Engineer: The target is the fructose-specific phosphotransferase enzyme IIB component, with this sequence: MENLVLTRIDDRLIHGQVMTAWIKNKKATQVVIVDDLVAEDDYMIEVLEMAIPEEIAIGIFNKEDGVTFFSQGLDEPTILLVKGPEVLNYLVDHGINIEEVDVGGMGAGNDRSVLYKNISTSSEENDQFRALLGKNVNVFIQVMPNNKPVDISSYLK

The starting design is a 63-residue minibinder: GFFDYLIEKFGLSDSKLRRMVSEIEEYTDLDLQGQKKLSPHMEKRLDRVIKYMVERERAANNQ

Computed backbone of the complex, before any changes:
Amino acid sequence: MENLVLTRIDDRLIHGQVMTAWIKNKKATQVVIVDDLVAEDDYMIEVLEMAIPEEIAIGIFNKEDGVTFFSQGLDEPTILLVKGPEVLNYLVDHGINIEEVDVGGMGAGNDRSVLYKNISTSSEENDQFRALLGKNVNVFIQVMPNNKPVDISSYLK
Amino acid sequence: GFFDYLIEKFGLSDSKLRRMVSEIEEYTDLDLQGQKKLSPHMEKRLDRVIKYMVERERAANNQ
């Protein structure tokens, strides 16, 4: 969609210098986080707002409010941040036009296995990535803007 | 300094404040303790975050 300059999965959401690099690279003026738990957590909201540069607008929404926000269109260059592919499938299924997804950070966990280098995913998350690919969403792995993007479909089997 | 202000305001030990700030730094990848001076904006935000951490700890101890 117009003005959606980056859609990024990072299970830590905002990783200081990494996010600053992406904001500069994309000339973004707004960051929008969509996560049901974060949207109800005043502590996490304050921490995330601290991590984003003062001049950048920030919105933090649950999934339903995320659909409402994006359905109105974007007036400025915006980065969408989520913790995993499920939220993105939800947004796409509710009519939000997302053409590509940057997988930036998905750390190790009990239910996760290494997919590619430092990116780990669960069986359920892999199903969600396959669903995004089936909706013609381009999904690539890229931690930093100067890294070469890697197509996730090469590693999903 | 500002960390001494937070210690006094919230009734914290130096080591406890440093642990709280380190938790924030680990999550955000910010360097709050290595700065000579934080901006007023950052001071305001850190004050609010420490307040939430203290309130959350008090609530947990009352259960």
């Amino acid at each position: 969609m117009e003005n959606l300059v980056l859609t990024r999965i990072d299970d830590r959401l905002i990783h200081g210098q990494v996010m600053t690099a992406w904001i500069k690279n994309k000339k973004a003026t707004q960051v929008v986080i969509v996560d049901d738990l974060v949207a109800e957590d005043d502590y996490m909201i304050e921490v995330l707002e601290m991590a984003i540069p003062e001049e950048i607008a920030i919105g933090i929404f649950n999934k339903e409010d995320g659909v409402t926000f994006f359905s109105q269109g974007l007036d400025e260059p915006t980065i969408l941040l989520v913790k995993g592919p499920e939220v993105l499938n939800y947004l796409v299924d509710h009519g939000i036009n997302i053409e590509e997804v940057d997988v930036g950070g998905m750390g190790a966990g009990n239910d996760r296995s290494v997919l590619y280098k430092n990116i780990s995913t669960s069986s359920e998350e892999n199903d969600q990535f396959r669903a995004l690919l089936g909706k013609n969403v381009n999904v690539f792995i890229q931690v930093m803007p100067n890294n070469k993007p890697v197509d996730i479909s090469s590693y999903l089997k | 300094g500002f960390f001494d202000y937070l210690i006094e305001k919230f009734g914290l030990s130096d080591s406890k404040l440093r642990r709280m700030v380190s938790e924030i730094e680990e999550y955000t990848d910010l360097d709050l303790q290595g700065q000579k001076k934080l901006s007023p904006h950052m001071e305001k935000r850190l004050d609010r975050v420490i307040k939430y951490m203290v309130e959350r700890e008090r609530a947990a101890n009352n259960q």

Analyst: All structures and outcomes here are computational predictions, not measurements.

Engineer: Should the Y27I variant bind the target worse than the starting design?

Analyst: No, it is predicted to bind about the same. The starting design has no reliable placement on the target, so there are no old contacts to compare. The new isoleucine, in the binder's second helix, rests against target V47, but that hydrophobic contact brings no clear gain. The start remains the working design.

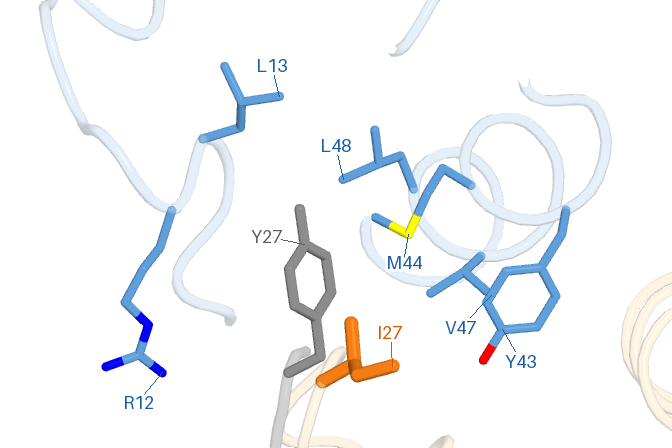
Y27I near target R12, Y43, M44 and V47, with the old side chain in gray, the new one in orange and target residues in blue. In every panel, a dashed line is a polar contact in that particular model; the text goes by what most predictions agree on, which may be fewer bonds.

Engineer: Imagine the working design with only D29R changed. How would its affinity compare?

Analyst: Predicted affinity is lower, so D29 stays. The substitution turns a negative charge in a binder loop into a positive one. Neither version docks convincingly, so contacts cannot explain the loss.

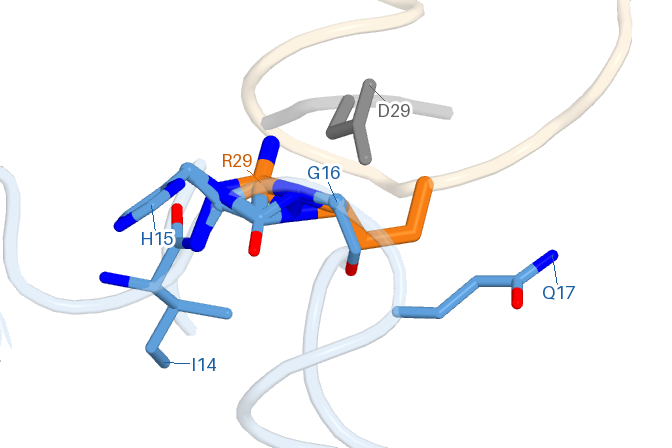
D29R beside target I14, H15, G16 and Q17.

Engineer: What is your best estimate for R45K/R56S: does it strengthen, weaken or preserve binding?

Analyst: It preserves binding, by this estimate, and is not carried forward. Both positions lie in the binder's third helix, where lysine keeps one positive charge and serine removes the other. The binder's placement remains uncertain.

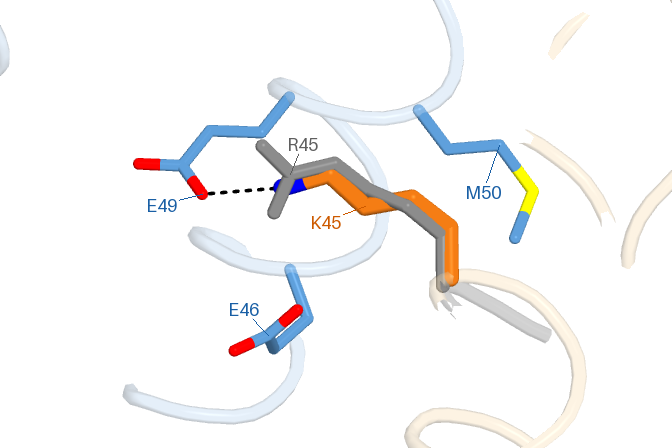
R45K with target E46, E49 and M50.

Engineer: Rate D29Q/R48H as a modification to binding.

Analyst: Most likely neutral in the model, so the working design stands. The loop glutamine lies against target G16, while the histidine in the third helix touches target E46 and hydrogen-bonds to it. These contacts come without any clear overall advantage.

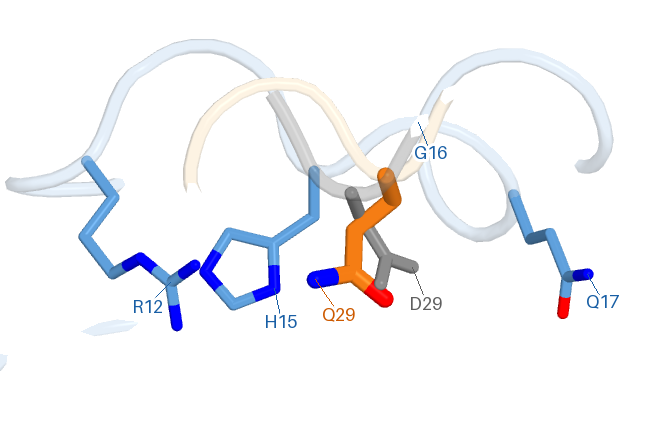
D29Q near target R12, H15, G16 and Q17.

Engineer: Would you expect R45Y to bind worse than the working design?

Analyst: No, predicted binding is about the same, and arginine stays. An uncharged aromatic ring at this third-helix position leaves the binder without a dependable docking arrangement, as before.

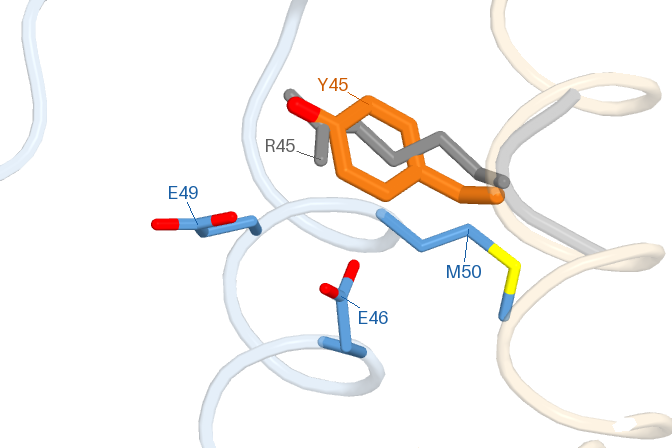
R45Y alongside target E46, E49 and M50.

Engineer: Suppose the only difference is T28Q. How does affinity compare?

Analyst: It is computed to be lower, so threonine stays. A short, branched polar side chain at the end of the binder's second helix becomes a longer, more flexible one. With neither version reliably placed, the cause is unclear.

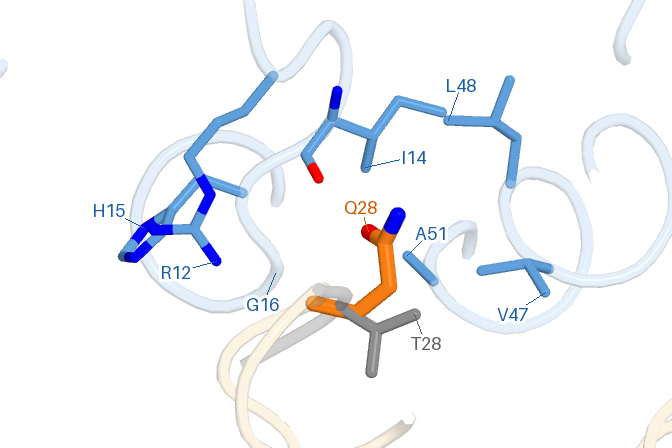
T28Q with target I14, H15, G16, V47 and A51.

Engineer: Does R45K/R56N strengthen, weaken or preserve binding?

Analyst: The prediction is that it preserves binding. Here binder K45 forms salt bridges with target E46 and E49 and leans on target M50, while binder N56 makes no lasting contact. Lysine suits that acidic patch chemically, but the pair offers no net gain and is not kept.

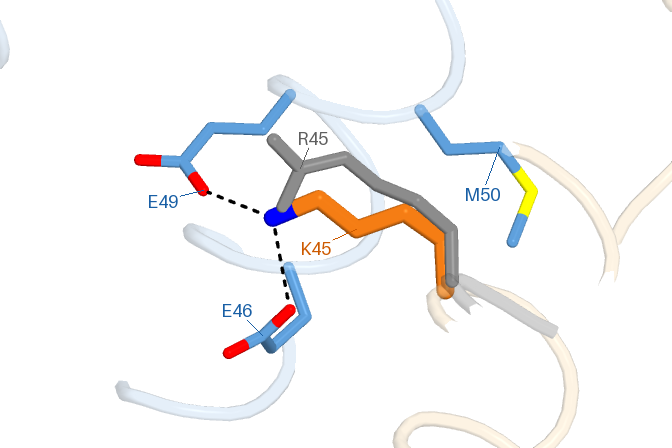
R45K beside target E46, E49 and M50.

Engineer: How would you rate I24Y?

Analyst: Most likely harmful to predicted binding, so isoleucine stays. A branched aliphatic side chain in the binder's second helix becomes a larger aromatic one with a polar hydroxyl. It may fit poorly against the hydrophobic patch around target V47 and M50, but neither version has a trustworthy placement, so contacts cannot confirm this.

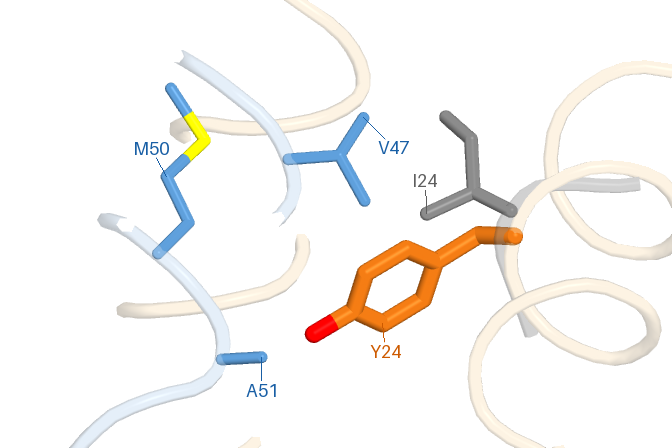
I24Y near target V47, M50 and A51.

Engineer: Should R45W bind worse than the working design?

Analyst: Yes, it is predicted to bind worse, so it is dropped. Tryptophan's bulk may be hard to accommodate at this third-helix position, since the smaller tyrosine also removes the charge and is tolerated. That is only an inference, because the docking is uncertain before and after.

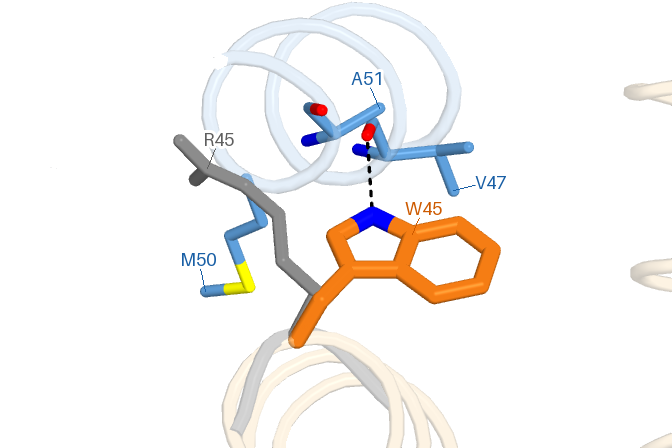
R45W near target V47, M50 and A51, with the old binder laid onto the new pose.

Engineer: Imagine a version that differs from the working design only by V49A. How would its affinity compare?

Analyst: Predicted affinity is far higher. With valine the binder has no settled placement, whereas with alanine its third helix docks and A49 sits against target Y43. Valine branches close to the backbone, so trimming it may let the helix approach that aromatic ring more closely. Alanine also favors helix formation, which could contribute. The V49A variant becomes the working design.

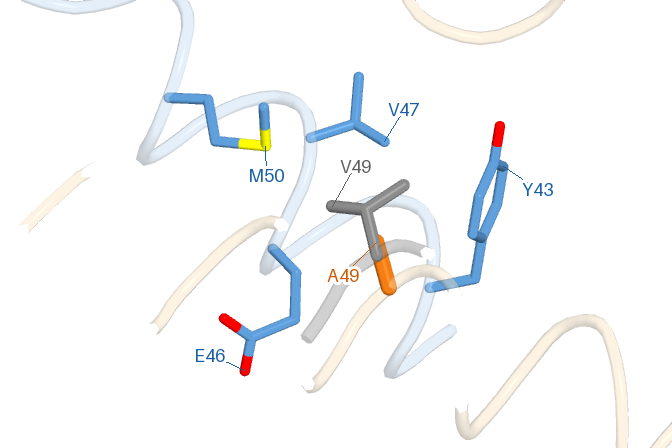
V49A with target Y43, E46, V47 and M50.

Engineer: Does adding D29Q to this working design strengthen, weaken or preserve binding?

Analyst: It preserves modelled binding. Aspartate and glutamine in this binder loop both rest on target G16, which suggests that the contact does not need a negative charge. D29 stays.

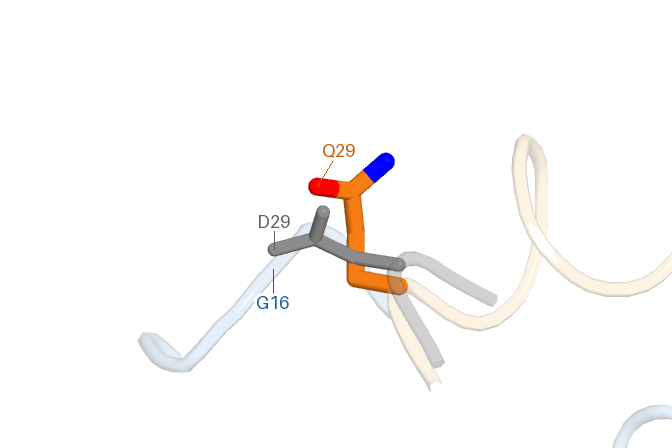
D29Q next to target G16.

Engineer: Rate I24F/L46F as a modification to binding.

Analyst: Most likely very harmful, according to the prediction, so neither is kept. In the working design, I24 in the second helix contacts target Y43 and M50, and L46 in the third helix also meets that methionine. With both phenylalanines, the binder loses its defined placement. The rings are hydrophobic too, but probably crowd a closely fitted patch. Neither substitution can be blamed individually.

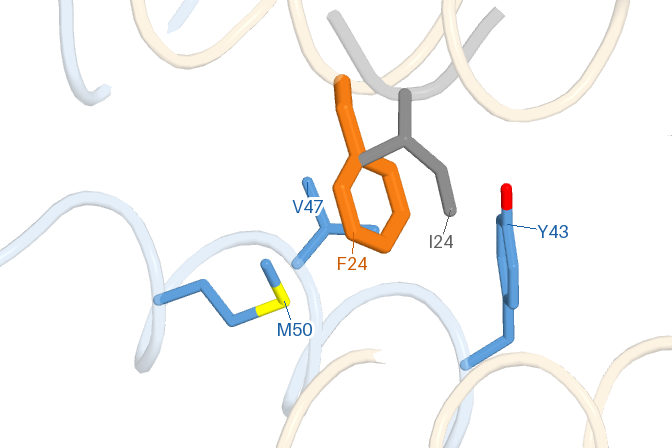
I24F with target Y43, V47 and M50.

Engineer: Is R45H expected to bind worse than the working design?

Analyst: No, it is predicted to bind better. Binder R45 forms salt bridges with target E46 and E49 and lies against E49 and M50. Histidine keeps that packing and trades the salt bridges for a hydrogen bond to target E46.

Contacts also shift elsewhere. Binder Y27 now rests on target R12, binder T28 forms a backbone-to-backbone hydrogen bond with target G16, and binder H41 hydrogen-bonds to the backbone of target I52. Binder I24 loses touch with target M50, binder D29 leaves target G16, and binder R48 loses its salt bridge to target E46. The compact ring may let the whole binder seat better, although the other substitutions at 45 lack V49A and are not directly comparable. R45H joins V49A in the working design.

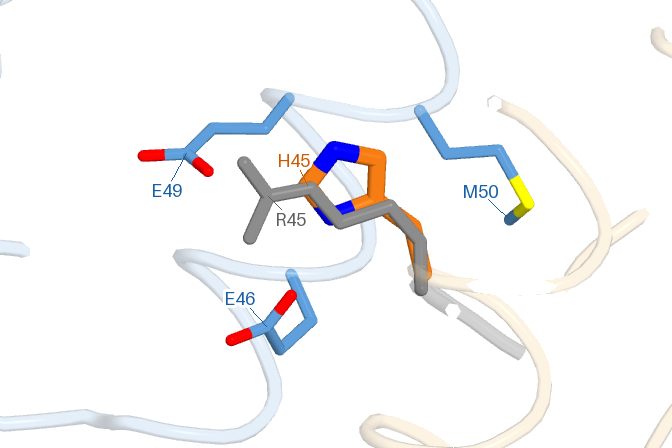
R45H beside target E46, E49 and M50.

Engineer: Picture a variant that differs only by Y27A/Y52R. How would its affinity compare?

Analyst: Its computed affinity is lower, so both tyrosines stay. Binder Y27 hydrogen-bonds with target R12 and lies against target R12, M44 and V47, whereas alanine only grazes target I14 and V47. In the third helix, binder Y52 covers target D42, Y43 and E46. Arginine there keeps touching D42 and Y43 and adds a salt bridge to D42, but loses E46. The lost contacts plausibly outweigh the new charge pair, though the two substitutions cannot be separated.

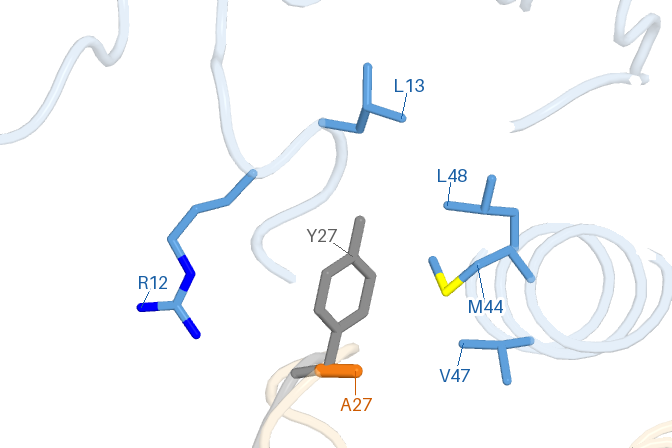
Y27A near target R12, L13, M44, V47 and L48.

Engineer: What is your estimate for I24L/Y52F: stronger, weaker or preserved binding?

Analyst: Predicted binding is far weaker, and the working design stands. Binder I24 contacts target Y43 and V47, while leucine meets Y43 and M50 instead. Binder F52 touches the same target residues as the tyrosine. Elsewhere, binder Y27 loses its packing against target R12 and binder M42 leaves target M50, although binder R48 regains its salt bridge to target E46. Altered branching at 24 or the missing hydroxyl at 52 may shift the fit, but the contacts do not fully explain so large a loss.

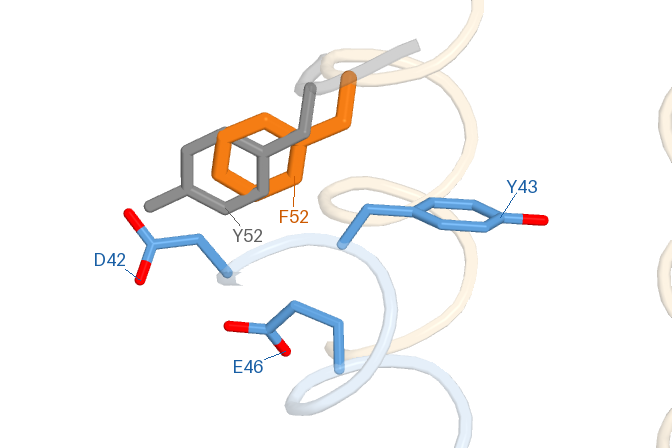
Y52F with target D42, Y43 and E46.

Engineer: How do you rate M42V/M53A?

Analyst: Most likely beneficial to predicted binding, and both substitutions enter the working design. Two long, flexible methionines in the binder's third helix become smaller residues with the same partners: V42 against target M50, and A53 against target Y43. Binder I24 also regains contact with target M50. Shorter side chains may allow a closer fit, but neither substitution can take the credit alone.

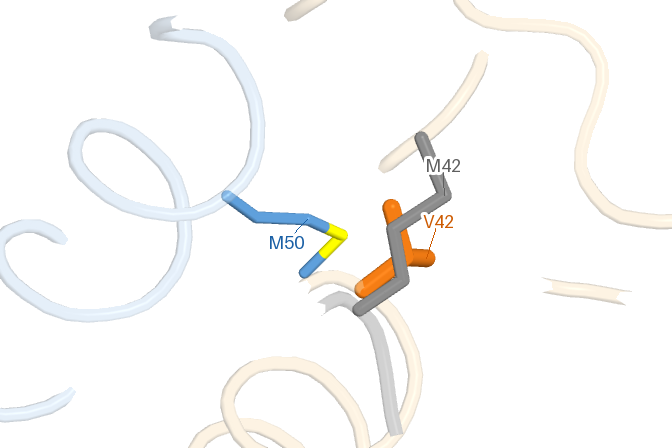
M42V next to target M50.

Engineer: Which design ranks best overall?

Analyst: The M42V/R45H/V49A/M53A variant, which is predicted to bind far better than the start and has a confidently modelled interface. Its sequence is: GFFDYLIEKFGLSDSKLRRMVSEIEEYTDLDLQGQKKLSPHVEKHLDRAIKYAVERERAANNQ

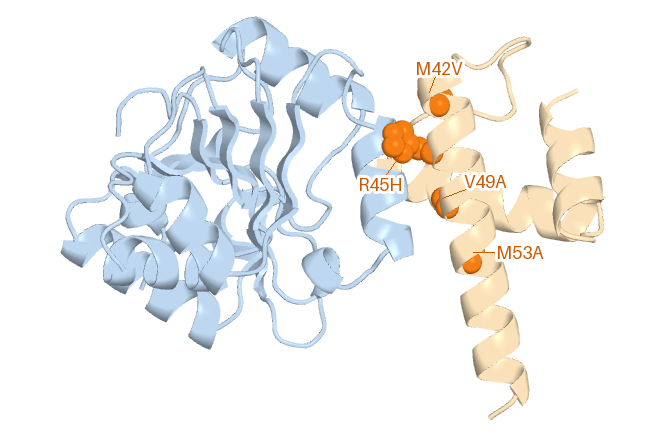
The whole final complex, with the target in pale blue, the binder in pale orange and side chains that differ from the start as orange spheres.

Engineer: What does this target want from a binder?

Analyst: The predictions favor a close hydrophobic fit along the target helix that carries Y43, V47 and M50. Binder A49 and A53 present small side chains to target Y43, with alanine at 49 the best-supported single choice. Binder I24 spans all three target residues, while binder L30, L32, V42 and L46 gather aliphatic side chains around target M50.

Around that core, they favor aromatic and polar contacts. Binder H45 hydrogen-bonds to target E46, binder Y27 lies against target R12 and M44, and binder Y52 covers target D42, Y43 and E46. The backbones of binder E26 and T28 hydrogen-bond to target R12 and G16, respectively. Binder H41 bonds to the target backbone at E49 and I52, and binder R56 pairs with target D41, though the value of these individual bonds is not isolated.

The predictions disfavor valine at binder position 49 and, in the poorly placed starting design, tyrosine at 24, glutamine at 28, arginine at 29 and tryptophan at 45. They also disfavor I24F/L46F, Y27A/Y52R and I24L/Y52F as pairs. Overall, they favor keeping the binder's I24 and both interface tyrosines, with compact side chains at 42, 45, 49 and 53, over adding bulk or salt bridges.